# Fitting a nanobody to a bacterial Ig-like domain

This site asks a binder to do two kinds of chemistry at once. Its strands expose hydrophobic side chains, while a neighboring loop carries acidic ones. Covering the first is generally favorable, but covering charges and backbone groups means replacing the hydrogen bonds they make with water.

The target is an Ig-like domain-containing protein from Eubacteriales: MKEYVSVTAKFDEDGSLLPLVINWDDGRKYKIDKITDIRFASSLKSGGVGVRYTCQIMNHTRYLYLESNRWFVEK

The starting binder is a nanobody (VHH): EVQLVESGGGLVQPGRSLTLSCAASGFTIRTSMLGWYRQAPGKQRELVAAIFGRTTGYADSVKGRFTISRDNAKNSIYLQMNSLRPEDTALYYCAAQGVVTDDYYWGQGTQVTVSS

In silico complex, binder last:
């Protein structure tokens, strides 16, 4: 089940979009310590693609997804 | 105002190569998510290859044979198709997806026919 989150991200000089902070509705902020993998996910709508980021957050591995212009995690 | 124009399709024999091109206008491709899709008669459209920043991805059926690339100066992406097979026969489309916006653009398609 998708849980949509706010994400602070940057574009680097090569045009890669790198997430930096996951912001929750309750005000919690989770800094992403390292991104260890970036890959395309299955198409999330007709003709579209999504991106999965493998993130290290406080020694835990988490997946963060970008679909169109929205960010989400799995519940 | 936004356009994607594919070219480079044609009729080729199995085992040969083709390079498809997609020229974009009306937006920059550097920060866009772009891809090549194909649709064979009677089949659903499928993603073939995608590029976003430095990240590329490929359908399993084309891994090792096809390569997507981007030339920011020409605002274009390419699909190098090697070791072509009859099952690669399809109409090939270029598509772009906005990352900040929910915009979605398609080209007209270019036909690739692989027959012995």
């Amino acid at each position: 089940m998708k849980e949509y989150v706010s994400v602070t991200a940057k574009f680097d000089e090569d045009g890669s979009l790198l997430p930096l902070v996951i912001n929750w509705d309750d005000g919690r902020k989770y800094k992403i310590d390292k991104i260890t993998d970036i890959r395309f996910a299955s198409s999330l709508k007709s003709g579209g693609v999504g991106v999965r980021y493998t993130c290290q957050i406080m020694n835990h591995t988490r997946y963060l997804y970008l679909e169109s212009n929205r960010w989400f995690v799995e519940k | 105002e936004v356009q994607l124009v594919e070219s480079g399709g044609g009729l080729v024999q199995p085992g040969r190569s083709l390079t498809l091109s997609c020229a974009a206008s009306g937006f920059t491709i550097r920060t866009s998510m772009l891809g090549w899709y194909r649709q064979a008669p009677g089949k659903q459209r499928e993603l073939v290859a995608a590029i976003f920043g430095r990240t590329t991805g490929y359908a399993d059926s084309v891994k090792g044979r096809f390569t997507i690339s981007r030339d920011n100066a020409k605002n274009s992406i390419y699909l190098q198709m090697n070791s072509l097979r009859p099952e690669d026969t399809a109409l090939y489309y270029c598509a772009a997806q906005g990352v900040v916006t929910d915009d979605y653009y398609w080209g007209q398609g270019t036909q690739v026919t692989v027959s012995s």

Every structure and binding effect here is computed, with nothing measured. Numbering runs sequentially along each chain, without an antibody scheme. Each step makes replacements in the incumbent, the best design so far.

At the start, the binder's M33, A50, F52 and T55 gather around target F40. Binder R54 reaches the acidic loop, and CDR3 hydrogen-bonds to target V49, S68 and N69.

## Step 1: M33F+Q97E

Problem: What do an aromatic ring in CDR1 and an acid in CDR3 do?

Solution: Predicted affinity decreases, and the incumbent stays. F33 keeps methionine's contacts with target V49 and V51 but trades F40 for L66. E97 still hydrogen-bonds to the target's V49 backbone but loses S68, and binder V100 loses its backbone bond to target N69. Either replacement could be responsible.

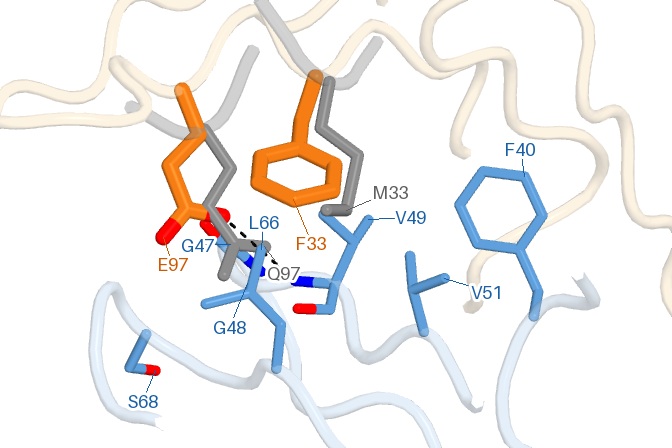
M33F+Q97E near target F40, V49, V51, L66 and S68, with old side chains gray, new ones orange and target residues blue. Dashes in these pictures mark polar contacts in a single prediction; the text goes by what most predictions agree on, which may be fewer bonds.

## Step 2: R54Y

Problem: Can tyrosine stand in for this CDR2 arginine?

Solution: Predicted binding is reduced, so arginine remains. R54 forms salt bridges with target D12 and D14 and a backbone hydrogen bond to S16. Tyrosine merely rests against D14, which suggests that positive charge matters beside this acidic loop.

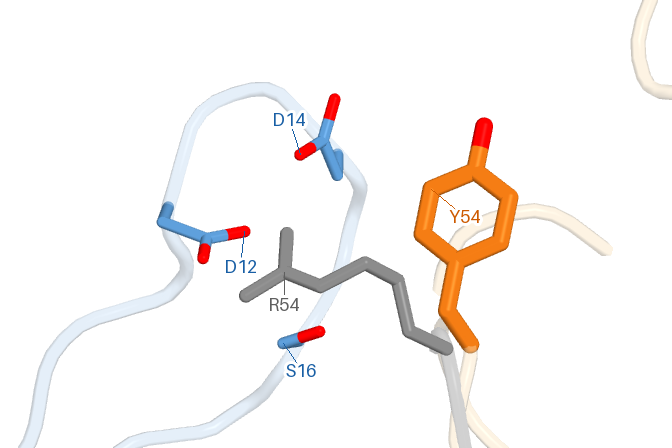
R54Y beside target D12, D14 and S16.

## Step 3: G53L+R54Y

Problem: What if the same tyrosine comes with a leucine next door?

Solution: Predicted affinity decreases sharply, and the pair is dropped. Binder G53 lightly brushes target D14, G15 and S16, whereas the variant cannot be placed reliably. Since it fares worse than R54Y alone, leucine probably adds its own penalty, perhaps by crowding the loop.

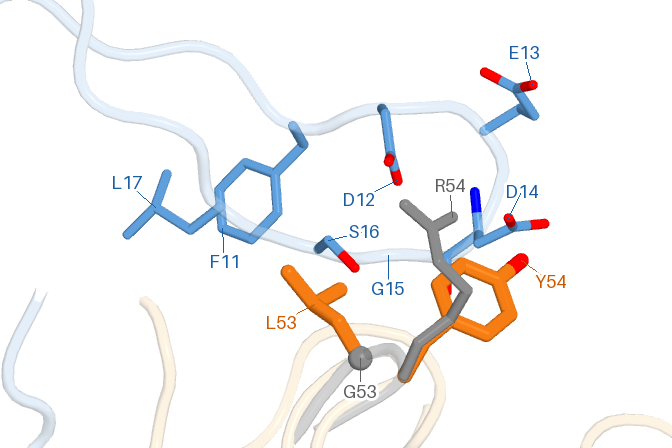
G53L+R54Y laid onto the earlier design's pose, near target D12, D14, G15 and S16.

## Step 4: Y104H

Problem: How does a smaller, polar ring fare at this CDR3 position?

Solution: Predicted binding is essentially unchanged, and the incumbent stands. Y104 only grazes target S46 and G48. Histidine adds a hydrogen bond to the target's G47 backbone, and binder D102 settles against target S68. The new bond may simply replace one made with water.

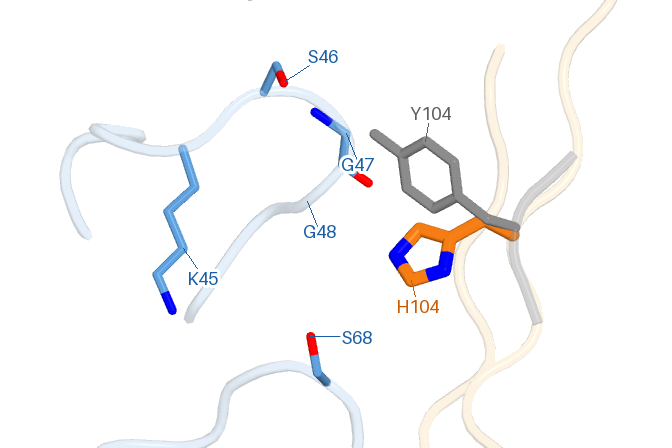
Y104H near target S46, G47, G48 and S68.

## Step 5: Y104F

Problem: Does removing just the tyrosine's hydroxyl matter?

Solution: Predicted affinity stays about level, so the replacement is not kept. F104 lies against target G47, where tyrosine skims the adjacent residues. With all these rings performing alike, the position looks peripheral.

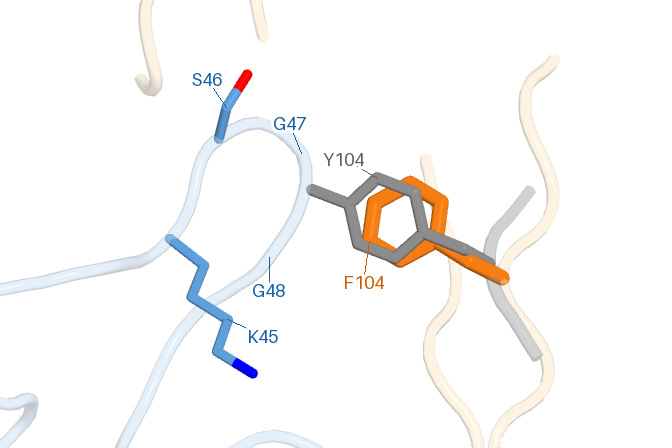
Y104F beside target K45, S46, G47 and G48.

## Step 6: M33L+Q97A

Problem: What follows from leucine in CDR1 and alanine in CDR3?

Solution: The variant is expected to be a weaker binder and is set aside. Its placement is too uncertain to read contacts. Alanine cannot make glutamine's side-chain hydrogen bonds to target V49 and S68, a plausible cost, though leucine may also fit the hydrophobic patch differently from methionine.

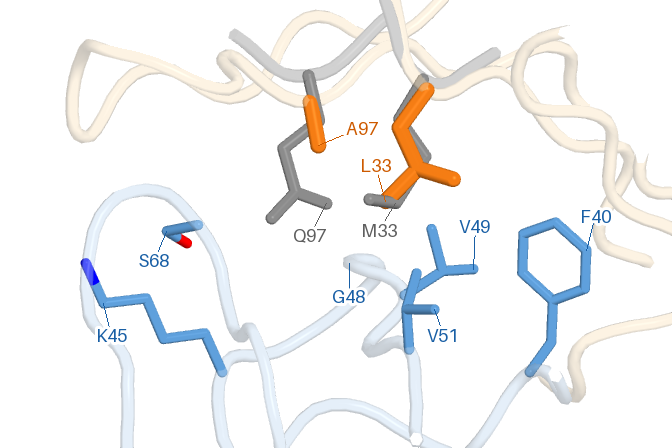
M33L+Q97A near target F40, V49, V51 and S68.

## Step 7: T55K+T56N

Problem: Can the neighboring CDR2 threonines become lysine and asparagine?

Solution: Predicted binding is greatly reduced, and both threonines stay. T55 sits against target I38 and F40, while T56 hardly reaches F40. No dependable binding geometry emerges for the variant. A long, charged lysine may suit that nonpolar surface poorly, but its effect is not isolated.

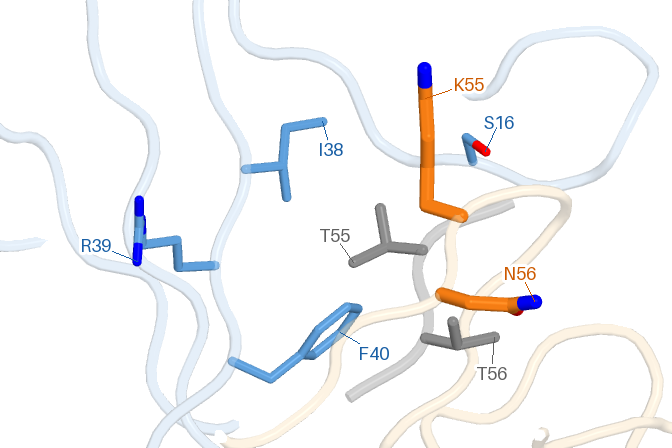
T55K+T56N near target I38, R39 and F40.

## Step 8: F52W+D102V

Problem: What comes of enlarging the CDR2 ring and making a CDR3 acid hydrophobic?

Solution: Predicted affinity decreases, so neither is adopted. W52 keeps phenylalanine's contacts with target L17, F40 and V51, adding S16 and a hydrogen bond to the G15 backbone. V102 exchanges a hydrogen bond to target S68 for packing against S68 and N69.

Elsewhere, binder M33 leaves target F40, and binder R54 and R70 lose hydrogen bonds to target S16 and D14. Those losses may outweigh the gains.

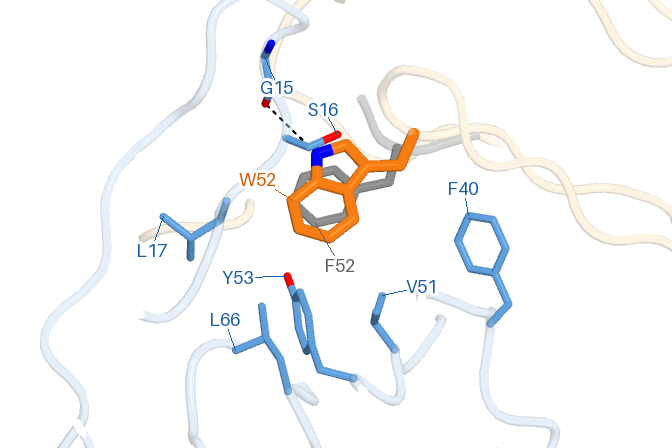
F52W among target G15, S16, L17, F40 and V51.

## Step 9: M33I+Y104T

Problem: How do compact, beta-branched side chains fare at these CDR1 and CDR3 positions?

Solution: Predicted binding is improved, making this the new incumbent. Both positions actually touch less: I33 only skims target F40, V49 and V51, and T104 has no lasting contact. Binder Y37 also loses its hydrogen bond to target G47.

However, binder Q97 now nestles against target G48 and V49, and binder V99 against target L66. The pair may let CDR3 seat more closely, though neither replacement can take the credit alone.

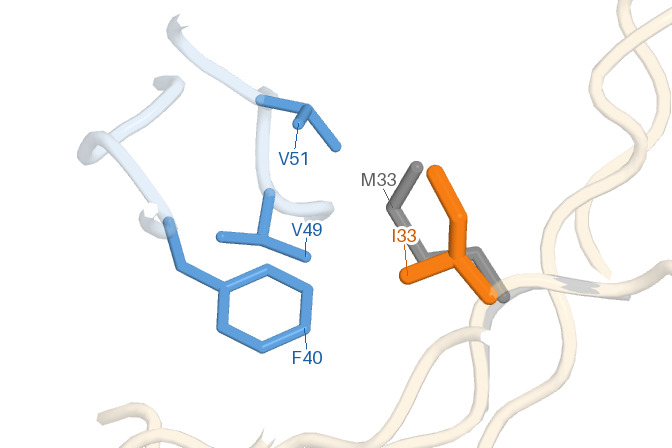
M33I facing target F40, V49 and V51.

## Step 10: Q97V+V99Q

Problem: What happens when CDR3's glutamine and valine trade places?

Solution: A much weaker binder is expected, and the swap is discarded. V97 loses glutamine's hydrogen bond to the target's V49 backbone and scarcely touches that residue. Q99 gives up valine's packing with target F11, L17 and L66. It gains a backbone bond to target N69, but binder V100 loses its own. Each original side chain appears matched to its surroundings.

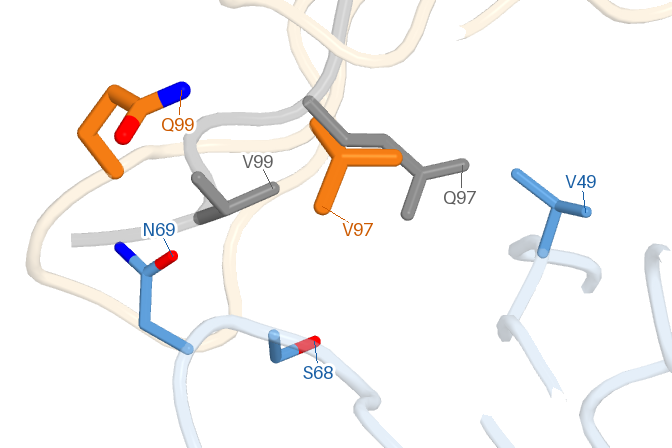
Q97V+V99Q near target V49, S68 and N69, with the old binder laid onto the new pose.

## Step 11: G53Y+T56P

Problem: How does CDR2 respond to a tyrosine and a proline?

Solution: Predicted affinity decreases steeply, leaving the incumbent in place. G53 and T56 make only glancing target contacts, and the variant has no trustworthy pose. Added bulk at 53 or a constrained backbone at 56 could distort the loop that carries binder F52, R54 and T55.

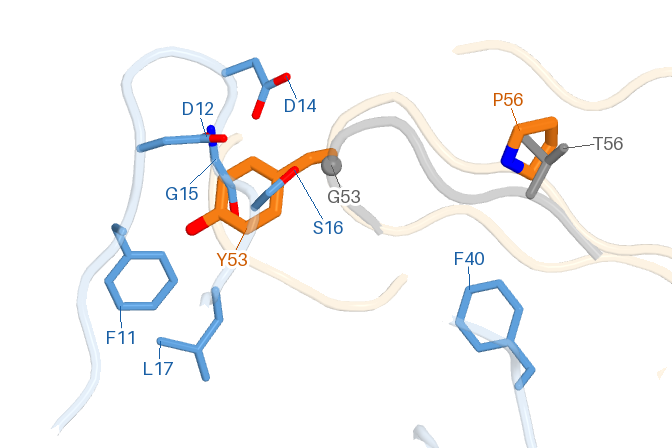
G53Y+T56P laid onto the earlier design's pose, near target D14, G15, S16 and F40.

## Step 12: R30T+A50Y

Problem: What about a shorter side chain in CDR1 and a larger one in CDR2?

Solution: Predicted binding is strongly reduced, and neither is retained. In the incumbent, R30 just brushes the target's acidic loop, while A50 rests on target F40. Tyrosine may be too large for alanine's space, but without a reliable model of the complex, the cause stays open.

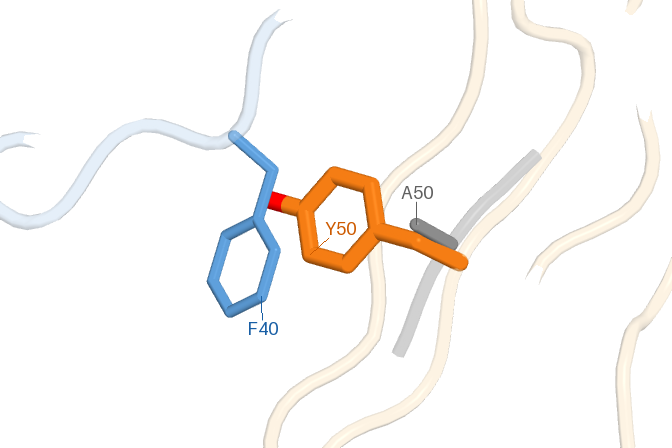
A50Y next to target F40.

## Step 13: A50K+R54H

Problem: Can CDR2 carry its positive charge at 50, with histidine at 54?

Solution: This design is expected to be a weaker binder, so the incumbent holds. K50 keeps the contact with target F40 and adds a hydrogen bond to the G48 backbone. H54, probably mostly neutral, loses the salt bridge to target D14 and the backbone bond to S16. The echo of R54Y makes arginine's removal the likelier cause.

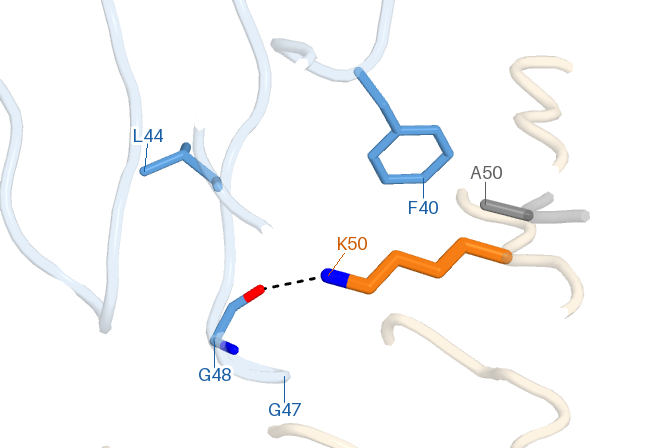
A50K near target F40, L44, G47 and G48.

## Step 14: G53P

Problem: What does stiffening CDR2 at its glycine do?

Solution: Predicted affinity decreases by a wide margin, and glycine stays. The proline variant finds no convincing position on the target. Every design that replaces G53 shares this fate, suggesting that the turn beside target D14, G15 and S16 needs glycine's small size or backbone freedom.

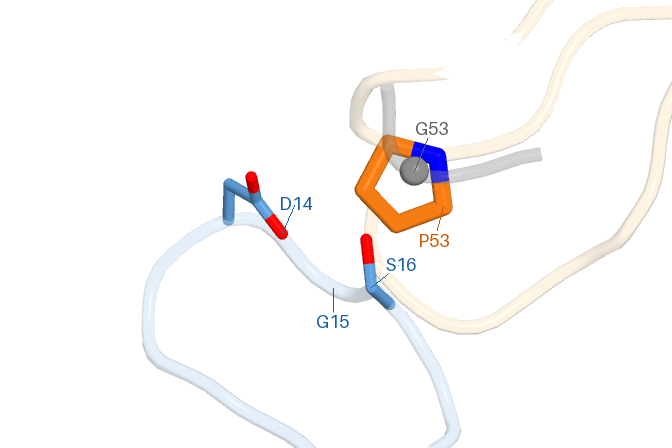
G53P laid onto the earlier design's pose, beside target D14, G15 and S16.

## Step 15: F52Y+G98D

Problem: What is the effect of a hydroxyl on the CDR2 ring and an aspartate in CDR3?

Solution: Predicted affinity increases, and both join the incumbent. Y52 retains target F40 and V51, picks up S16, and hydrogen-bonds to the backbone of L17, a residue that phenylalanine only leans on. Binder T31 gains target G15, although binder R54 loses its bond to target S16 and binder Q97 packs less closely.

Like the glycine before it, D98 has no persistent target contact. Tyrosine offers the more visible explanation, but aspartate could act through loop shape.

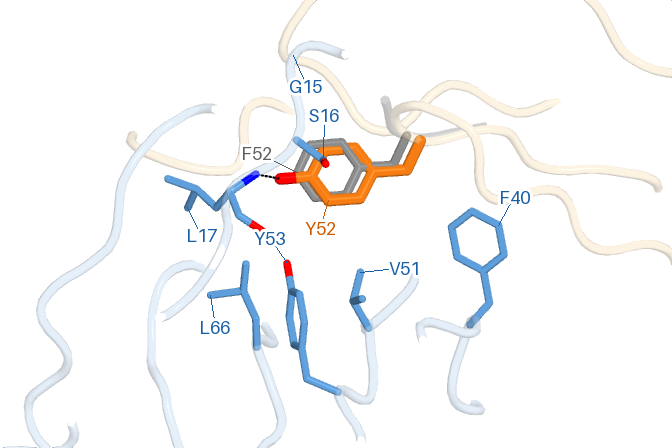
F52Y among target S16, L17, F40 and V51.

## Step 16: D102G

Problem: What happens when this CDR3 side chain is removed altogether?

Solution: Predicted binding is improved, and glycine is carried forward. D102 presses against target S68 and N69, which G102 only brushes. Meanwhile, binder I33 engages target V51, binder Q97 regains target G48, and binder R54 adds a backbone hydrogen bond to target D14. Glycine may relax the loop or spare the cost of partly burying a charge.

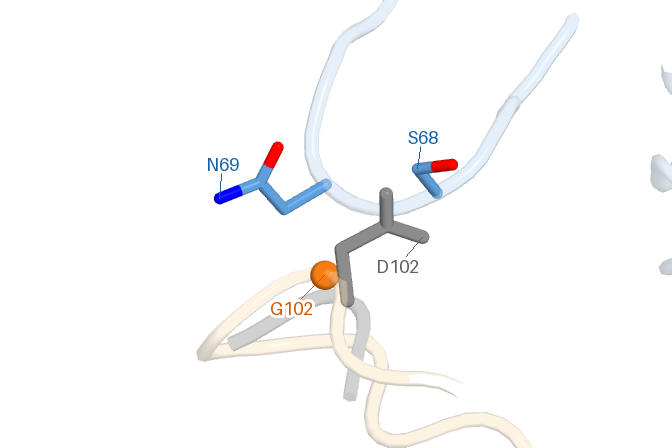
D102G beside target S68 and N69.

## The resulting design

The best design carries M33I+F52Y+G98D+D102G+Y104T. It is expected to be a far stronger binder than the start, and its interface is modelled with confidence.

Its sequence is: EVQLVESGGGLVQPGRSLTLSCAASGFTIRTSILGWYRQAPGKQRELVAAIYGRTTGYADSVKGRFTISRDNAKNSIYLQMNSLRPEDTALYYCAAQDVVTGDTYWGQGTQVTVSS

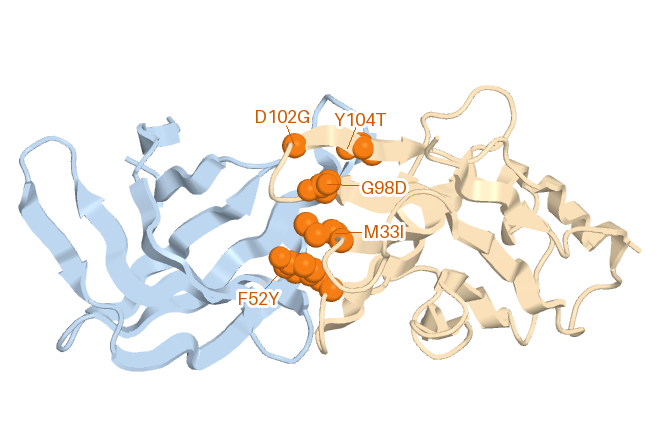
The final complex, with the target pale blue, the binder pale orange and the side chains that differ from the start as orange spheres.

## What this target wants from a binder

The predictions favor modest side chains around one aromatic ring on the hydrophobic patch. Binder Y52 covers target F40 and V51 while bonding to the L17 backbone, flanked by binder I33, A50 and T55. The nonpolar binder residues V99 and V100 cover target F11, with V99 also reaching target L17 and L66.

For the polar features, they favor arginine at binder position 54, opposite target D12 and D14, and glutamine at 97, bonding to the target's V49 backbone. Glycine is preferred at binder positions 53 and 102, while 104 tolerates variety.

They argue against replacing G53, removing the charge at 54 or swapping Q97 and V99. Tyrosine at 50, tryptophan at 52 and lysine at 55 also look unfavorable, though each appears only alongside another replacement. Extra contacts alone are a poor guide here, since predicted affinity can increase when a side chain withdraws and the rest of the interface fits more closely.